Tuning a minibinder against a YbjN domain-containing protein

The starting design is a 67-residue minibinder that lays its strands against a helix, a strand and nearby loops of a YbjN domain-containing protein from a Clostridiaceae bacterium. Every structure and binding change here is computed by a prediction model, not measured.

Target sequence, possibly one domain of the protein: MLSAQLIKLARDNDWKVHADEQTVFGEYNGYLFTGLEGKRFKAFITSLAGISPDALQSLIRFLDENFDVLRLRNYDFADNFLCVRIREGLLPLTTDRMAYILGQISGMMSLGDLPADACAVCGDPAKSKGLYHGLYCHLHPTCLDQEPTDFVGSNDCEEENDYDSAATDDESVDAVDDRPKADPDATHD

Starting binder: GRYKLKKAEELNEEELEEVLKLARKHGVKATPKRPFMFVRRTKKSDYLYALFREGGKHFLYVFERKK

Predicted starting complex, target first:
Amino acid sequence: MLSAQLIKLARDNDWKVHADEQTVFGEYNGYLFTGLEGKRFKAFITSLAGISPDALQSLIRFLDENFDVLRLRNYDFADNFLCVRIREGLLPLTTDRMAYILGQISGMMSLGDLPADACAVCGDPAKSKGLYHGLYCHLHPTCLDQEPTDFVGSNDCEEENDYDSAATDDESVDAVDDRPKADPDATHD
Amino acid sequence: GRYKLKKAEELNEEELEEVLKLARKHGVKATPKRPFMFVRRTKKSDYLYALFREGGKHFLYVFERKK
Repeated sequence: MLSAQLIKLARDNDWKVHADEQTVFGEYNGYLFTGLEGKRFKAFITSLAGISPDALQSLIRFLDENFDVLRLRNYDFADNFLCVRIREGLLPLTTDRMAYILGQISGMMSLGDLPADACAVCGDPAKSKGLYHGLYCHLHPTCLDQEPTDFVGSNDCEEENDYDSAATDDESVDAVDDRPKADPDATHD
Repeated sequence: GRYKLKKAEELNEEELEEVLKLARKHGVKATPKRPFMFVRRTKKSDYLYALFREGGKHFLYVFERKK
């Protein structure tokens, strides 16, 4: 069920409400976003296809340095998509707060010269816009035959290990669509 | 948690092939001709692998987020 605040955000920016009434999607500052309701958070998802290494590092540093100020619950990646989850306390996020965060993320994307029309799958320019497994992005029709991923991702990493040799830790991973663990409330650990 | 850069290096052909195999294990249609990203998730950490191509060379960035 979409909150009044997320519906207002969508209307203020001429975004569409998905038929499932769980997501909104549209354009913000030239980049395409999907917004969705979570339990005690809002999430915004955008393609980073075409991002340069320097821009990716700057974006991650920005999110880390502003983690508390923006009240992030977490941020995560699946394929070329970035998901930013913003924590809600007892009160839901206001529309203005969400618009501010979208402005910050899209501003960093613009500052990093991300191509606004890069296909979310291949990175080449794509005129078509659509939903790739529910995520609003530029997308060539021929790229639609790719396997889906989600933010719980490919949790089929080998448990605990071996190819983390560059990282040297023994771990397993779990993953489920959406947000499995993507919501590690920091106080949880 | 925050993703911190742990590795940034140019890959030789053998290393590139290893990264491509790992990406394919994670569902990415990885080729040497295109950049891509994926996340490897373990009990203690998530690792963001980002492969970039410039000038015919391949550069791997790995970020770690501890759980």

The binder's Phe52, Tyr61 and Phe63 cover the target's surface around Pro53, Leu56 and Gln57. Its Tyr3, Val39 and Leu48 gather around target Phe77, while its Arg41 and Arg65 form salt bridges with target Asp76. Each variant mutates the baseline, meaning the best design so far.

What comes of asparagine in place of the binder's Gly55, a loop residue with no lasting target contact?

Result: Predicted binding is essentially unchanged, and the baseline stays. The pose shifts, but Asn55 finds no partner either.

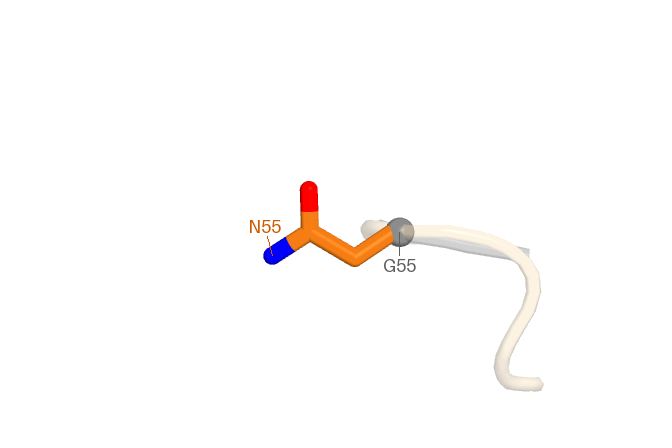
Asparagine in place of Gly55, with no target residue near enough to draw; close-ups show old side chains in gray, new ones in orange and target residues in blue. Only one of the repeated predictions is pictured each time, with dashes for its possible hydrogen bonds; the text counts only contacts that most of the models share.

How does the binder fare with asparagine in place of Pro35, also in a loop and clear of the target?

Result: The variant ranks about level and is not kept. Asn35 makes no steady contact, and proline's rigidity seems dispensable here.

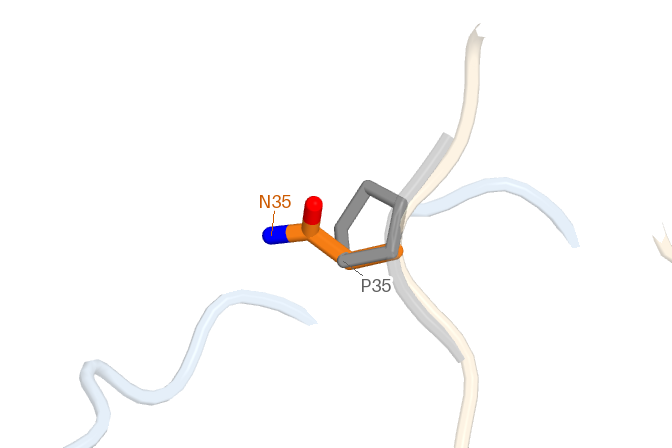
Asparagine in place of Pro35, with no target residue in range.

What about asparagine in place of Arg34? This binder loop residue rests on target Cys122 and forms a salt bridge with Asp124.

Result: The mutation is predicted to impair binding and is dropped. Asn34 still meets Cys122 and hydrogen-bonds to the target backbone at Val121, but the salt bridge is gone, as is binder Tyr3's backbone bond to target Tyr75. A short, neutral amide probably cannot replace arginine's reach and charge.

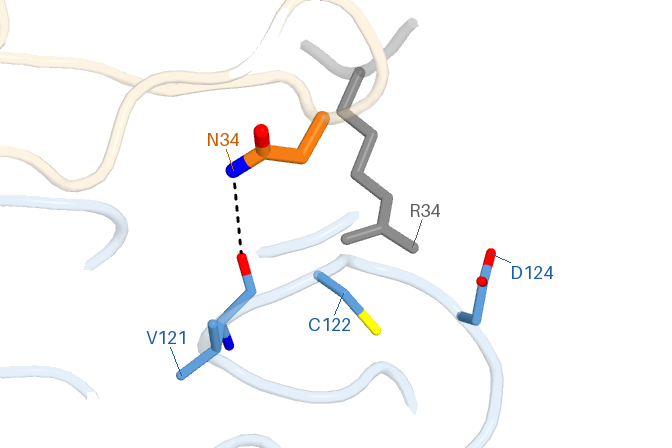
Asparagine in place of Arg34, with target Val121, Cys122 and Asp124.

What happens with arginine in place of Ala50, which sits on the binder's third strand and grazes target Leu56?

Result: It ranks worse and is set aside. Arg50 lies against Leu56 and hydrogen-bonds to target Asn80 and the backbone of Ala49 and Ile51. Binder Arg34 and Tyr3 also find new partners, but Tyr3 loses its bonds to target Tyr75 and Asp76 and its packing on Phe77. Making room for the long side chain may cost more than the new bonds repay.

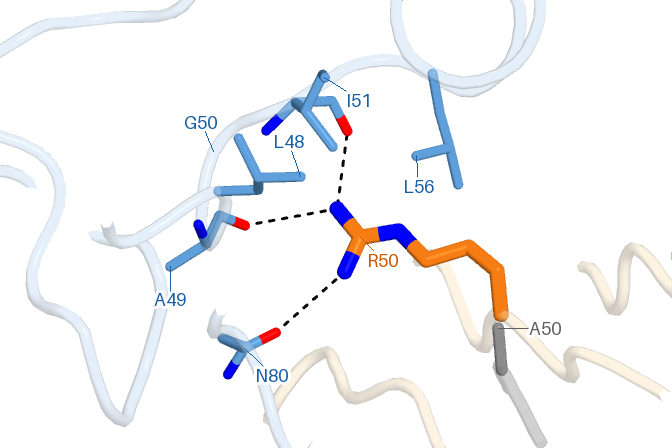
Arginine in place of Ala50, with target Leu48, Ala49, Gly50, Ile51, Leu56 and Asn80.

Does it matter if the same strand carries phenylalanine in place of Tyr49, which has no steady target contact?

Result: The predicted effect is negative, so tyrosine stays. Phe49 does not engage the target either, and the contacts leave the loss unexplained.

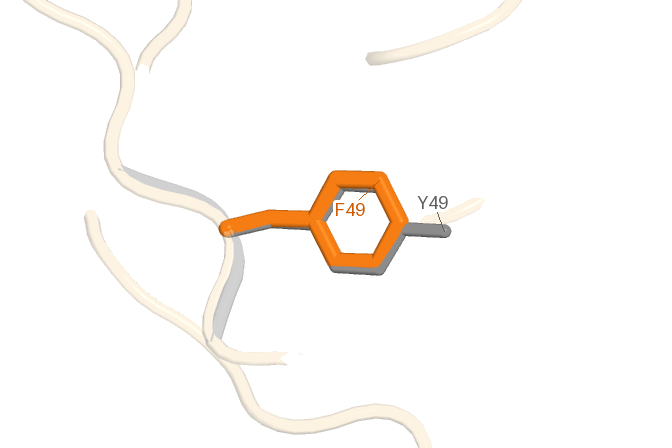
Phenylalanine in place of Tyr49, with no target residue close by.

How does threonine do in place of Arg34, the binder's link to target Cys122 and Asp124?

Result: This variant is expected to be a much weaker binder and is discarded. Thr34 holds no steady contact at all. Like asparagine, it lacks arginine's length and charge, and it seems unable even to reach Cys122.

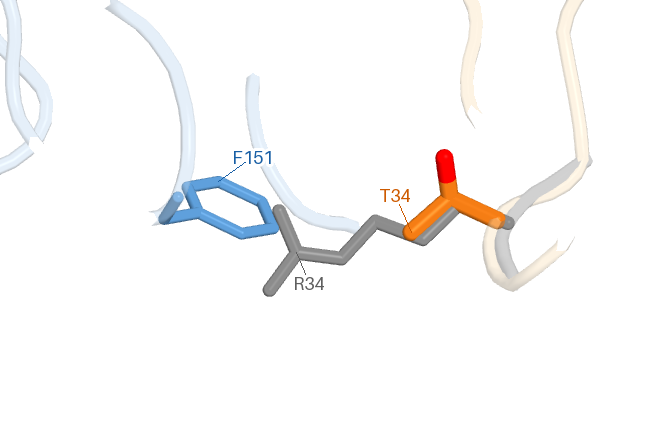
Threonine in place of Arg34, with target Phe151.

What follows from valine in place of Leu5, a residue on the binder's first strand that just brushes target Gln57?

Result: Predicted binding is sharply reduced, and the baseline stands. Val5 does settle against Gln57, but binder Tyr3 and Arg41 lose their hydrogen bonds to the target backbone at Tyr75 and Phe77. The shorter, branched side chain may reseat the binder at the expense of those bonds.

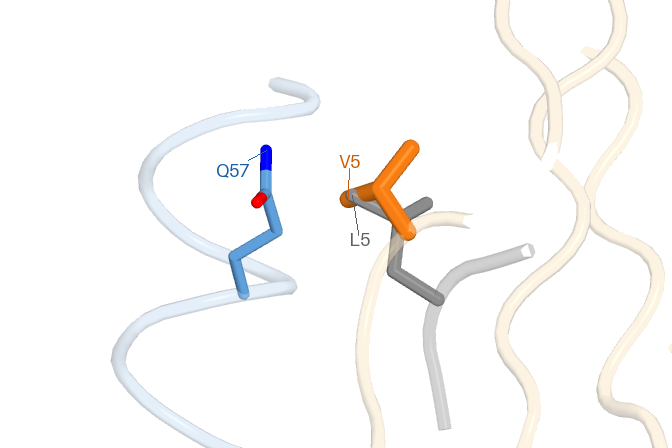
Valine in place of Leu5, with target Gln57.

What if the second strand has glutamate in place of Arg40, which only skims target Asp162?

Result: The ranking hardly moves, and the mutation is not adopted. Glu40 has no steady contact, so the reversed charge probably matters little. The binder takes a different pose, however, so a similar rank does not mean the same interface.

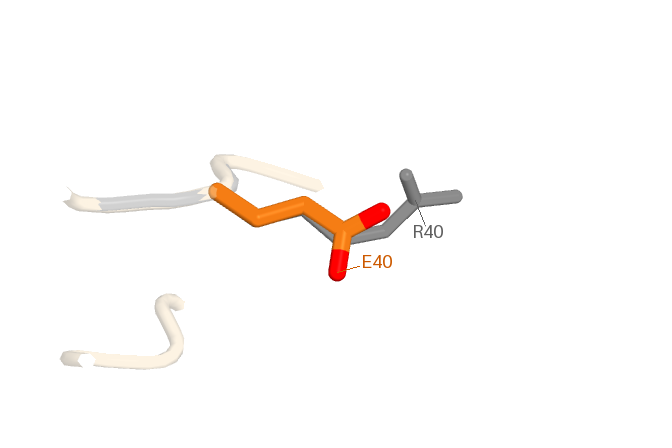
Glutamate in place of Arg40, with no target residue near enough to show.

What is the effect of glutamine in place of Glu15, in the binder's first helix and out of contact with the target?

Result: The mutation is predicted to improve binding, and this variant becomes the baseline. Gln15 also stays off the target, so contacts do not account for the gain. Shedding a negative charge might help against this acidic protein, but that is conjecture.

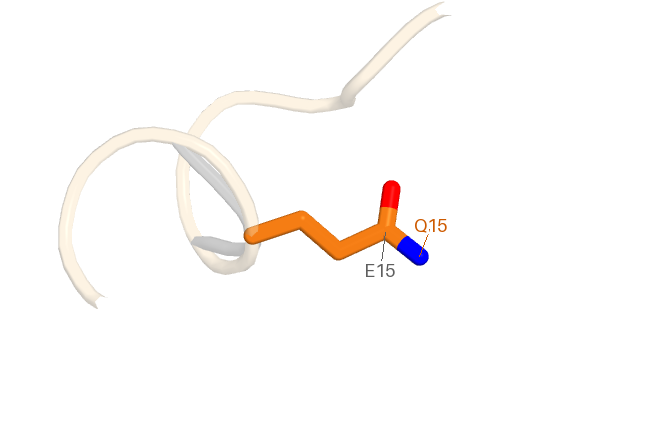
Glutamine in place of Glu15, with no target residue in range.

With Gln15 carried forward, how does phenylalanine do in place of Tyr61, which lies on the fourth strand against target Pro53 and Gln57?

Result: It ranks worse, and tyrosine is retained. Phe61 touches the same residues from a shifted pose. The missing hydroxyl may suit this partly polar spot, although no lost hydrogen bond explains the drop.

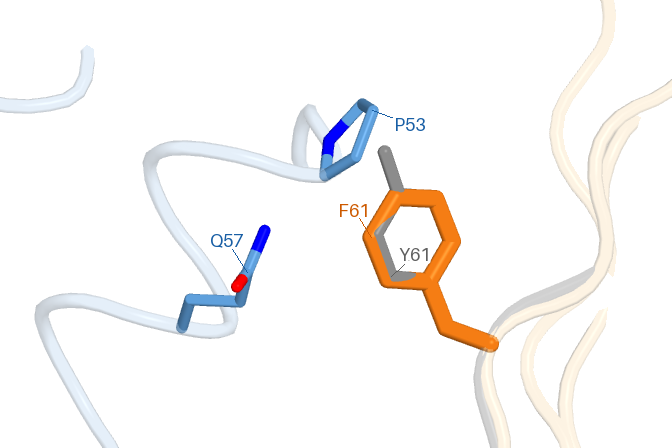
Phenylalanine in place of Tyr61, with target Pro53 and Gln57.

What does histidine do in place of Gly1, at the binder's tip and in faint contact with target Phe67, Asn74 and Tyr75?

Result: Predicted binding stays about the same, as does the baseline. His1 makes no lasting contact. Binder Lys29 comes to rest on target Gln146, with no evident benefit.

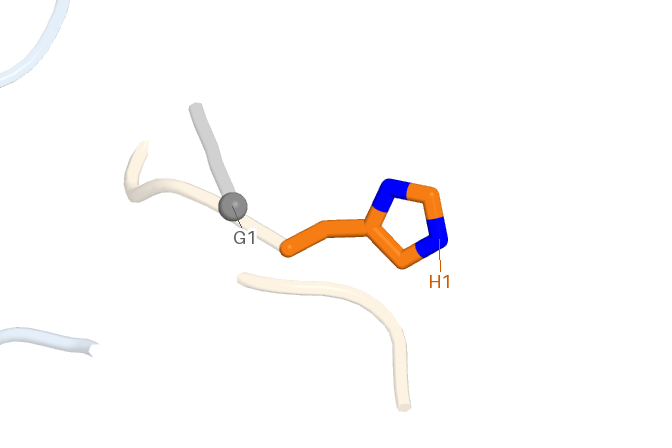
Histidine in place of Gly1, with no target residue close enough to draw.

How about serine in place of Val39, on the binder's second strand and pressed against target Phe77?

Result: The predicted effect is strongly negative, and the variant is dropped. Ser39 hydrogen-bonds to the backbone of Phe77 instead of packing on it. Binder Thr42 picks up target Asp162, but Tyr3 and Arg65 lose their bonds to target Tyr75's backbone. A small polar group is probably a poor substitute for nonpolar cover beside an aromatic ring.

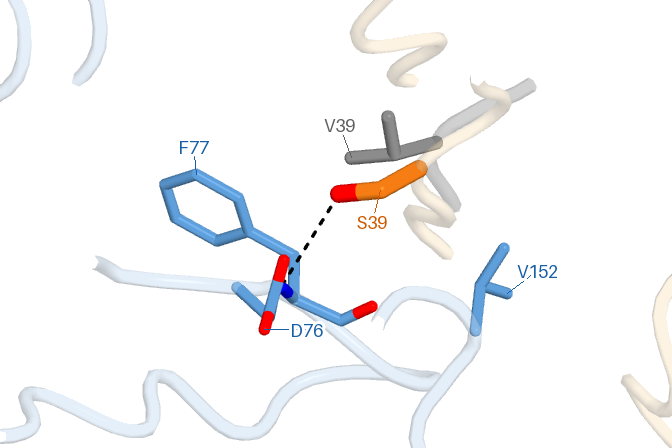
Serine in place of Val39, with target Asp76, Phe77 and Val152.

What changes with phenylalanine in place of Met37, a second-strand residue that nestles against the target's Leu48, Leu56 and Asn80?

Result: The variant ranks far worse and is not kept. Phe37 meets the same target residues, so the list of partners offers no explanation. A broad, rigid ring may simply fit less well than flexible methionine.

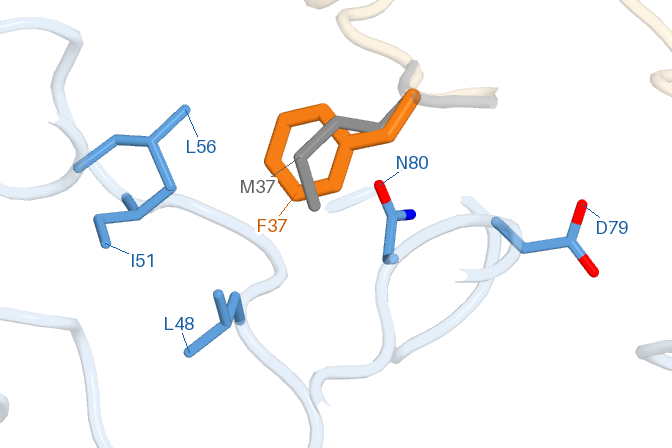
Phenylalanine in place of Met37, with target Leu48, Ile51, Leu56, Asp79 and Asn80.

What happens with asparagine in place of Tyr3? This binder loop residue packs against target Tyr75 and Phe77, bonds to Tyr75 through the backbone and hydrogen-bonds to Asp76.

Result: A weaker binder is expected, so Tyr3 remains. Asn3 touches target Ile60 and hydrogen-bonds to Asp64 and Tyr75, but gives up Asp76 and Phe77. Tyrosine's pairing of a ring with a hydroxyl likely suits this aromatic and acidic stretch better.

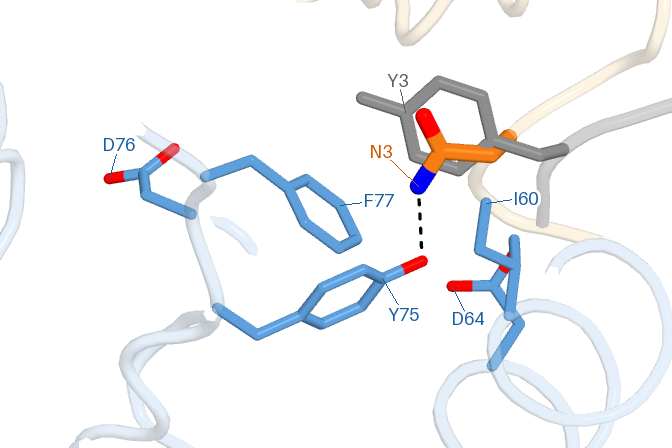
Asparagine in place of Tyr3, with target Ile60, Asp64, Tyr75, Asp76 and Phe77.

How does tyrosine fare in place of the binder's Arg34, whose only steady partner in this baseline is target Cys122?

Result: Predicted binding is greatly reduced, and arginine stays. Tyr34 still rests on Cys122, but binder Tyr3 loses its backbone bond to target Tyr75. With no steady salt bridge to lose this time, that bridge cannot be the whole story. All the replacements tried suggest a preference for a long, flexible, positive side chain.

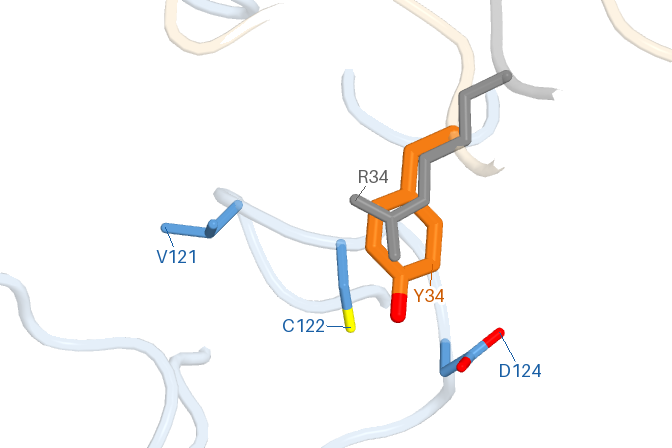
Tyrosine in place of Arg34, with target Val121, Cys122 and Asp124.

What comes of isoleucine in place of Tyr49, the third-strand binder residue with no steady target partner?

Result: Predicted binding is improved, and the variant becomes the baseline. Ile49 has no steady contact itself. As the pose shifts, binder Lys29 settles on target Gln146, while Met37 leaves target Leu48 and Leu56. Isoleucine's liking for strands may help the binder's fold, but the contacts do not explain why it gains where phenylalanine lost.

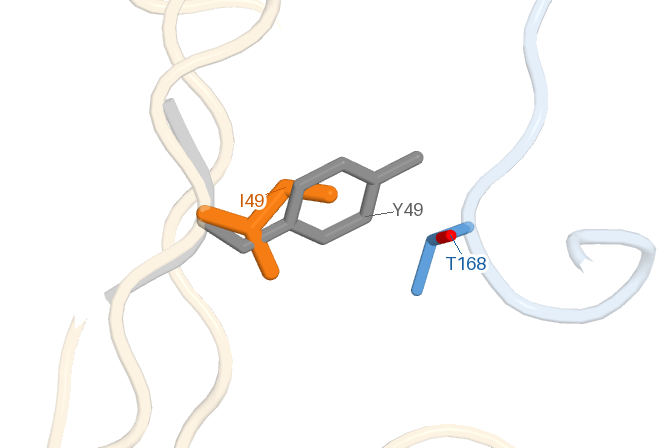
Isoleucine in place of Tyr49, with target Thr168.

The best design overall carries glutamine in place of Glu15 and isoleucine in place of Tyr49. It ranks far better than the start, and its interface is predicted with confidence.

Final binder: GRYKLKKAEELNEEQLEEVLKLARKHGVKATPKRPFMFVRRTKKSDYLIALFREGGKHFLYVFERKK

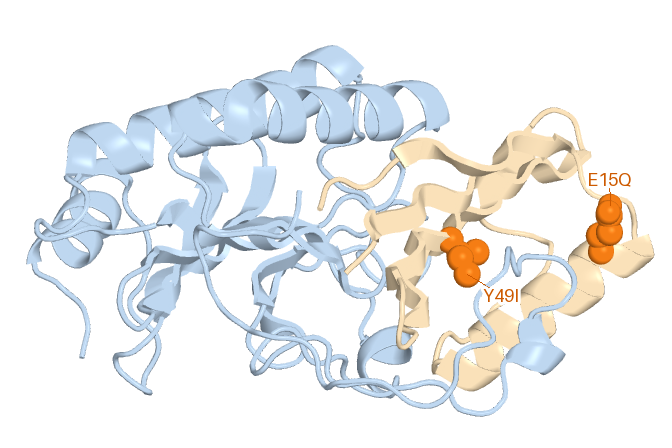
The final complex, with the target in pale blue, the binder in pale orange and the changed side chains as orange spheres.

For this target, the predictions favor a binder that holds the strand from Tyr75 to Phe77 and covers the helix beside it. On the binder, that means tyrosine at position 3, nonpolar Val39 and Leu48 against target Phe77, and arginines at 41 and 65 to pair with target Asp76 and bond to the neighboring backbone. Aromatic Phe52, Tyr61 and Phe63 cover the target's surface from Ile51 to Ile60, with tyrosine preferred over phenylalanine at 61. Of these positions, only 3, 39 and 61 were varied, so the rest are supported by modelled contacts alone.

The predictions also favor keeping the binder's Arg34, Met37, Leu5 and small Ala50. They disfavor small polar residues at 3 and 39, a rigid ring at 37, and neutral replacements at 34. New hydrogen bonds did not compensate for lost packing on target Phe77, and binder Tyr3's backbone bond to Tyr75 often vanished in poorer variants. Both predicted gains came from residues with no steady target contact, so the computed preference is to preserve the contacting side chains and refine the binder around them.